Engineer: The target is an Fe-S oxidoreductase from unclassified Spirochaetota, possibly a single domain of it: MKNTHAPFYKKGLQFECLKCGKCCSGFPGYVYLSEKDIDALAHFLGLDRRSFLKKYTRLVHVFNEPRLSLVEKARHDCVFWDKLCTVYPARPVQCRTYPFWKRHLVSEREWNRLSGFCPGINRGRVYSIKEIQYLMEQKPDYNLSRFSRDLPMEFPG

The starting minibinder is: SKEEREKLIEELAEAIIKAKKEPTLEFLKELLKVLGYSIEELGIEEGEEEELAALALALAENIVTLEFTEEEIKEIIEKAKEAGVEFPLPKMPQ

Predicted structure:
Amino acid sequence: MKNTHAPFYKKGLQFECLKCGKCCSGFPGYVYLSEKDIDALAHFLGLDRRSFLKKYTRLVHVFNEPRLSLVEKARHDCVFWDKLCTVYPARPVQCRTYPFWKRHLVSEREWNRLSGFCPGINRGRVYSIKEIQYLMEQKPDYNLSRFSRDLPMEFPG
Amino acid sequence: SKEEREKLIEELAEAIIKAKKEPTLEFLKELLKVLGYSIEELGIEEGEEEELAALALALAENIVTLEFTEEEIKEIIEKAKEAGVEFPLPKMPQ
């Protein structure tokens, strides 16, 4: 390991979710779902898995590989955005680990780019390097062929 | 300026397409250069082209999401799609 290049976040980074909705509304995008995410959301909503998949997910292609994403409402809002995230306690790993993703943590410059978008960047409590690495190392499996349970033949939208 | 942004969009789209179709070290370096990075900044060892490709493309996604308008994002995505390359963006952040 090359110790002369300790990560810029060695002393931690500040973050606080202000629940402003900027990440959940107003632009097109995907919220990818692992099988664990699907099960957690279905449970939170009191739905069986198949009903959840039919109502709230869509098939999308990422680098020519199929994946599941949440559907969007009008104006590209996340389906669960309604003045707040109505599934906040059961957020998919993608949302739950934000902003501590590898691509945001490659450099201080990349991290600080987020402050122009998310008002919680560099605000709130300090996440230690151990906490940051734990969040960054969450590796959801989005590969549909490795899901342990059958998927519906058709998806909405 | 408007002309400078249009040129950047074209250059970035072309670099993304090349790196997606053939993730050679040369094309990945070209993409990183357009994004304003060197391989040294990323701390990736030589011989790790798959990891470099994944990171470089994820950085491209991040910068496209953060730096461009909705119309410009659609343009980059459509140019990639016309070339047979999907360039999906995660919903976070904008």

Analyst: All structures and mutation effects here are inferred from computer predictions, not measured.

Engineer: What is the expected outcome of the binder mutations K20D and K91E, relative to the start?

Analyst: Likely much impaired, with no reliable pose. Binder K20 lies against target F63, while K91, in the tail, forms a salt bridge with target E72 and hydrogen bonds to the backbone of F27 and H76. Glutamate would plausibly repel E72, though K20D may contribute.

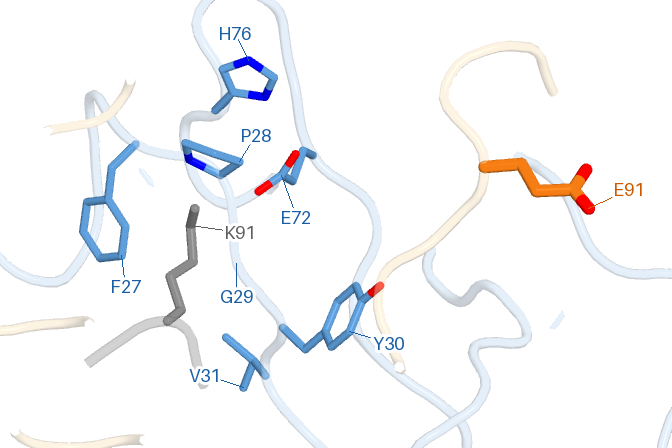
K91E overlaid on the earlier pose near target F27, Y30, E72 and H76, with the old side chain gray, the new one orange and target residues blue. Each close-up shows one of several predicted models, with close polar atoms joined by dashes; the description keeps to bonds found in a majority of the models.

Engineer: Is binding enhanced by N62H with E67Y?

Analyst: No, predicted binding is greatly diminished, and no dependable pose emerges. In the binder's third helix, N62 hydrogen bonds to target H104 and E110, and E67 pairs with target R113. The rings may fit poorly among these polar partners.

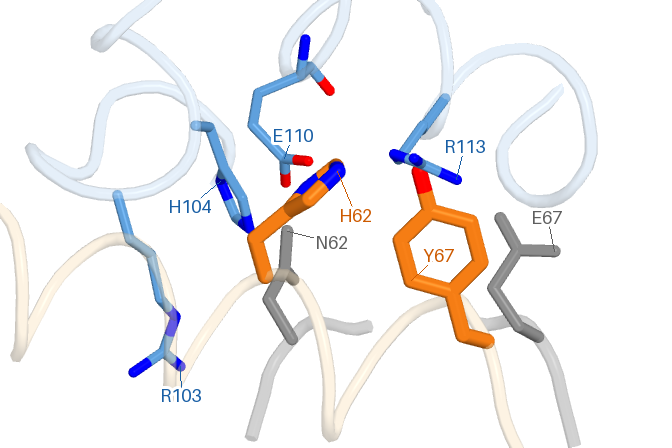
N62H and E67Y overlaid on the earlier pose, with target R103, H104, E110 and R113.

Engineer: Tell me what L66I with P90I does to affinity.

Analyst: It raises predicted affinity greatly, making this the current lead. Binder I66 keeps leucine's partners, target R113, L114 and F117. In the tail, P90 only grazes the target, whereas I90 rests against its Y32, Q94 and W101. Better hydrophobic filling there is a plausible cause, though neither mutation is tested alone.

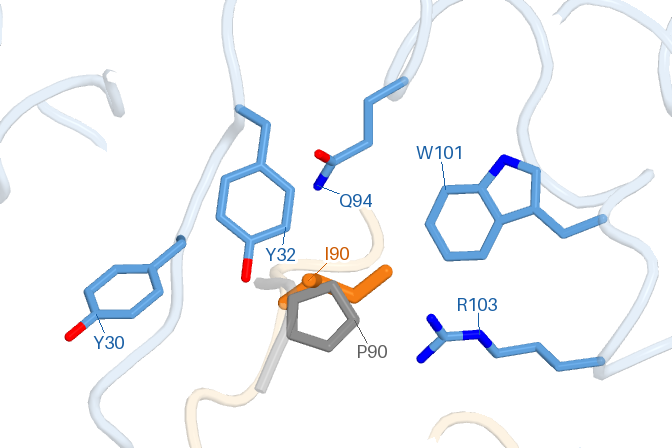
P90I among target Y30, Y32, Q94, W101 and R103.

Engineer: I'm deciding whether to order A58E with E61Y. Is it better or worse than the current lead?

Analyst: Worse; predicted binding drops. Both sit in the third helix, by target R103. Binder E58 gains a salt bridge to it, but Y61 gives up the existing one and finds no steady partner. Moving the charge apparently doesn't compensate.

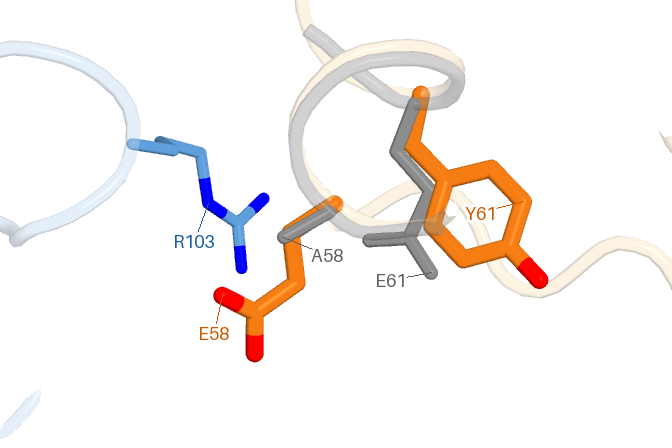
A58E and E61Y beside target R103.

Engineer: What do you expect from L89A with Q94N in the binder's tail?

Analyst: Binding is likely much impaired. A89 still touches target F27 and keeps its backbone hydrogen bond with Y30. Binder Q94 reaches target C20, C23 and C118, while the shorter asparagine reaches only C23. The smaller side chains may pack less well, but the contacts don't single out a cause.

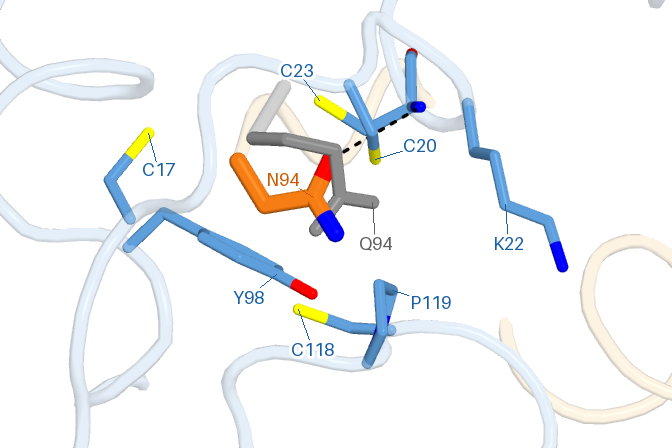
Q94N near target C20, C23 and C118.

Engineer: Do E61S, I66F, I73L and K91L together enhance binding?

Analyst: No, modelled binding is diminished and the pose shifts. Binder F66 adds contact with target H104, and L73 settles against target F27. However, S61 trades the salt bridge with target R103 for a hydrogen bond, L91 loses lysine's polar network, and binder L89 loses its backbone bond to target Y30. The added packing seems not to repay those losses.

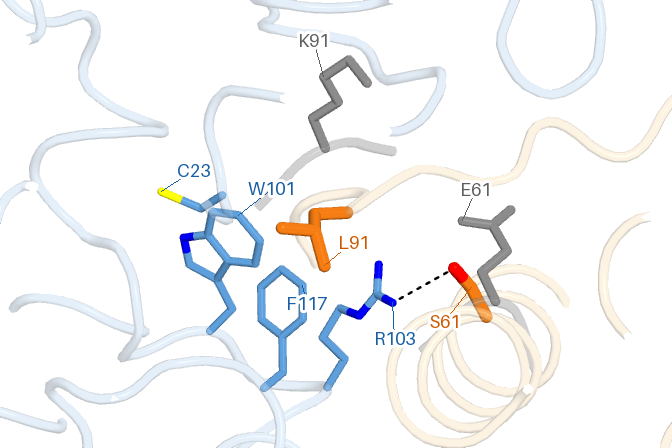
K91L and E61S, with the old binder overlaid on the new pose, near target C23, W101, R103 and F117.

Engineer: What does E67S with Q94A do to affinity?

Analyst: It leaves predicted affinity about unchanged, so the current lead stays. Binder S67 hydrogen bonds to target R113 in place of the salt bridge. A94 touches target C118 and makes a backbone hydrogen bond with C20. Neither original side chain looks essential, which suggests L89A mattered in the design with Q94N.

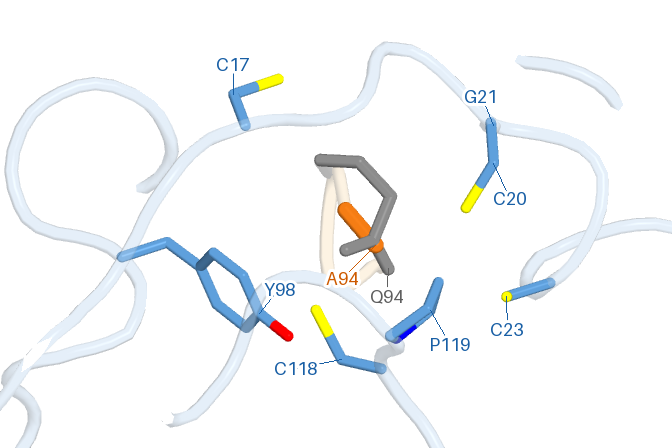
Q94A near target C20, C23 and C118.

Engineer: Would L57D with L89F bind better or worse?

Analyst: Far worse, by prediction, with no trustworthy pose. Binder L57 only brushes target F63, and L89 lies against target F27 while bonding to Y30's backbone. Aspartate could destabilize the binder's third helix, or phenylalanine could crowd the tail.

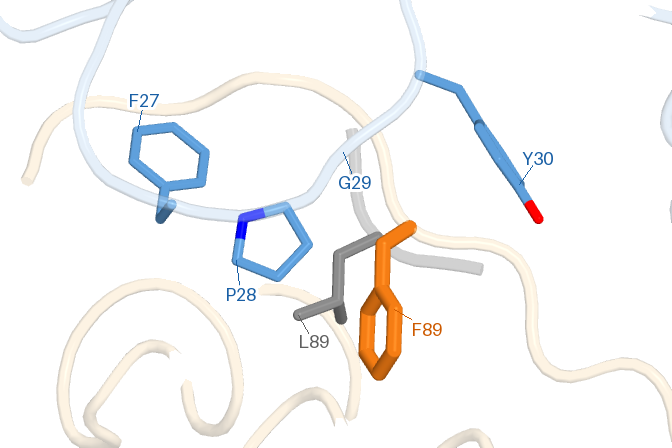
L89F beside target F27, P28, G29 and Y30.

Engineer: What is the expected outcome of Y37D with I66W?

Analyst: Likely much impaired, and the binder can't be placed reliably. Its loop residue Y37 lies against target R109 and E110 and hydrogen bonds to S107 and E110. Aspartate would remove the ring and bring negative charge near E110. Tryptophan may also be too bulky where I66 meets target L114 and F117.

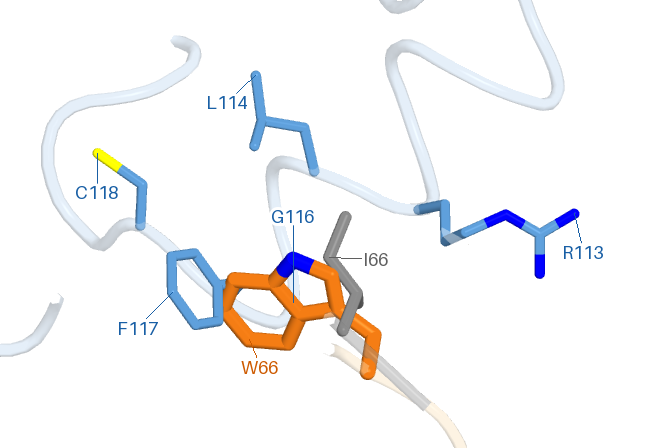
I66W overlaid on the earlier pose, near target R113, L114 and F117.

Engineer: Is binding enhanced by P88F with M92Y?

Analyst: No, it is predicted to be diminished. In the binder's tail, F88 keeps target Y30 but loses V62. Y92 retains methionine's partners, target C23, Y98, W101 and F117, and adds L114 and a hydrogen bond to H104. Extra contacts need not mean a better fit, and either ring might strain the tail.

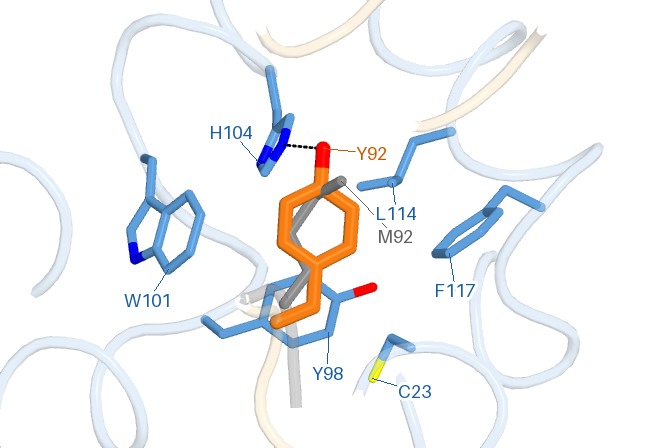
M92Y among target Y98, W101, H104, L114 and F117.

Engineer: Tell me what L55I with E61Y does to affinity.

Analyst: It lowers predicted affinity sharply, leaving no credible pose. Binder L55 only skims target K102, R103 and V106, but a beta-branched replacement could disturb its helix. E61Y again removes the acid that pairs with target R103.

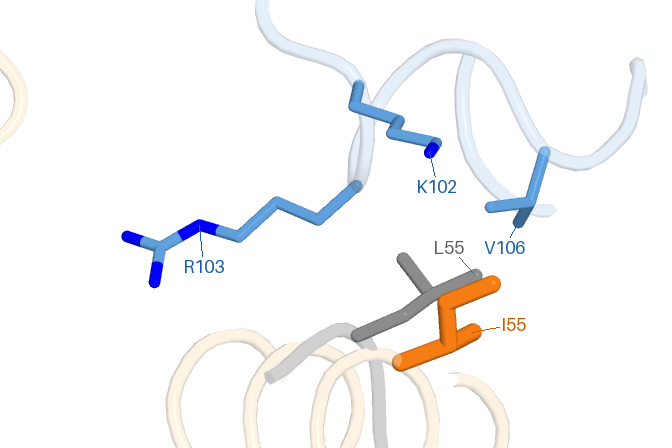
L55I near target K102, R103 and V106.

Engineer: If I order L42P with N62W, should I expect better or worse?

Analyst: Far worse; predicted binding drops and the pose is unresolved. Binder L42 has little contact with target V106, though proline could distort its loop. Tryptophan probably can't reproduce N62's hydrogen bonds in the space between target R103, H104 and E110.

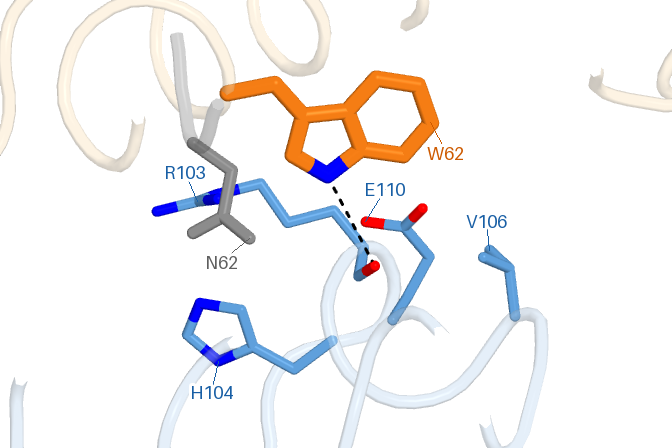
N62W among target R103, H104, V106 and E110.

Engineer: What do you expect from N62P, I73V, I90L and K91S?

Analyst: Binding is likely much impaired, without a convincing pose. Proline removes binder N62's hydrogen bonding and may kink the helix, while serine lacks K91's charge and reach toward target E72. These could mask any subtler effect of V73 near target F27 or L90 near target W101.

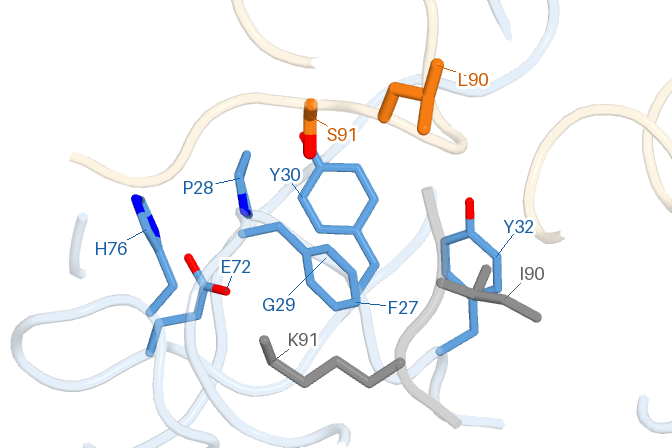
K91S and I90L overlaid on the earlier pose, near target Y30, Y32, E72 and H76.

Engineer: Does N62Q with I90F enhance binding?

Analyst: No, predicted binding is greatly diminished, and the pose moves. Binder Q62 keeps the hydrogen bond to target H104 but loses the one to E110. F90 keeps isoleucine's partners and adds target R103. Both are larger, so either may push the binder out of position.

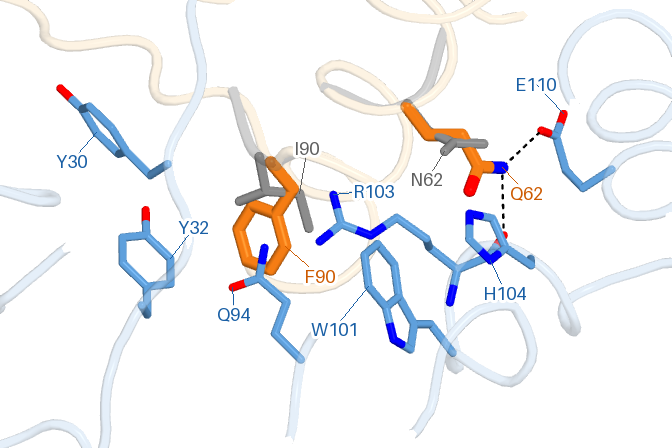
I90F and N62Q near target Y32, W101, R103, H104 and E110.

Engineer: What do the binder mutations F27H and L57F do to affinity?

Analyst: They raise predicted affinity, and this becomes the current lead. Position 27, in the second helix, has no steady target contact before or after, and F57 has none either, despite lying near target F63. Binder L55 now meets target V106 and K74 meets target P28, but the contacts don't clearly explain the gain.

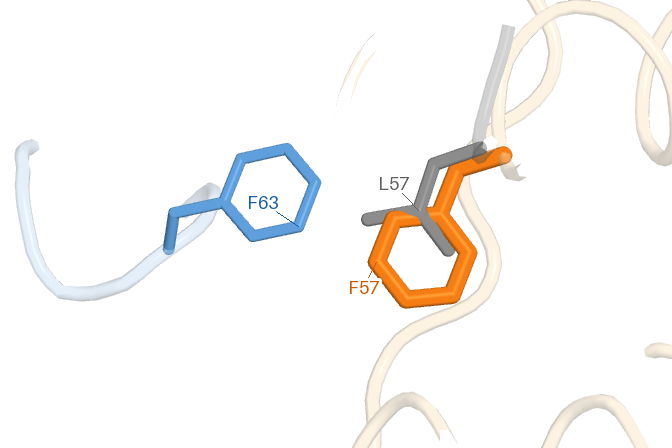
L57F near target F63.

Engineer: Would T24S, T65I, F68L and A83E together bind better or worse?

Analyst: Better; predicted binding improves, and these are carried forward. Only position 65, in the third helix, steadily touches the target: threonine meets its F27, and isoleucine meets both F27 and F117. A hydrophobic side chain plausibly suits those rings, though the other mutations may help indirectly. Binder N62 also swaps its bond to target H104 for one to R103's backbone.

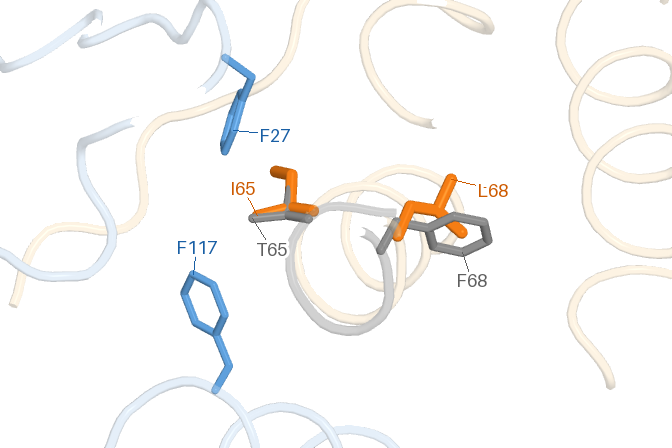
T65I and F68L, with target F27 and F117.

Engineer: Which design is best overall?

Analyst: That last one, predicted to bind far better than the start, with a confidently modelled interface. It carries T24S, F27H, L57F, T65I, L66I, F68L, A83E and P90I: SKEEREKLIEELAEAIIKAKKEPSLEHLKELLKVLGYSIEELGIEEGEEEELAALAFALAENIVIIELTEEEIKEIIEKAKEEGVEFPLIKMPQ

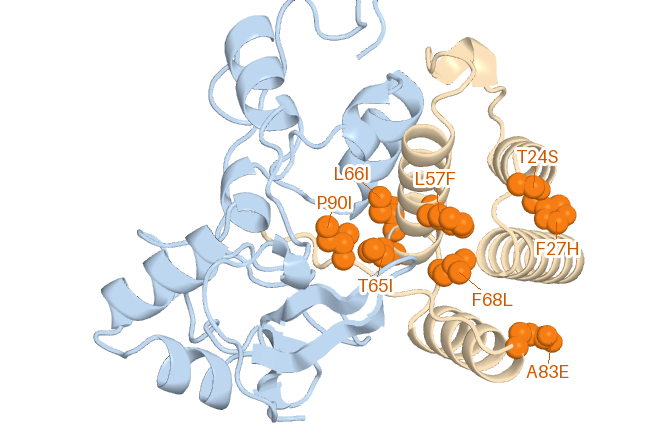
The final complex, with the target pale blue, the binder pale orange and side chains that differ from the start as orange spheres.

Engineer: What does this target want from a binder?

Analyst: The predictions favor an interface carried by the binder's third helix and tail, although mutations always come in groups, so individual roles are inferred.

In the helix, they favor an acid at 61 for target R103, asparagine at 62 near target R103 and E110, and isoleucines at 65 and 66 against target F117 and its surroundings. Binder Y37 adds a hydrogen-bonding ring beside target E110.

In the tail, they favor P88 and L89 along target Y30, isoleucine at 90 against target Y32 and W101, lysine at 91 for target E72 and nearby backbone, and flexible methionine at 92 among the target's aromatic rings. Binder positions 67 and 94 appear to tolerate serine and alanine together.

They disfavor replacing binder Y37, E61, N62 or K91, shrinking L89, and putting bulky rings at 66, 88, 89, 90 or 92, even where those rings add contacts.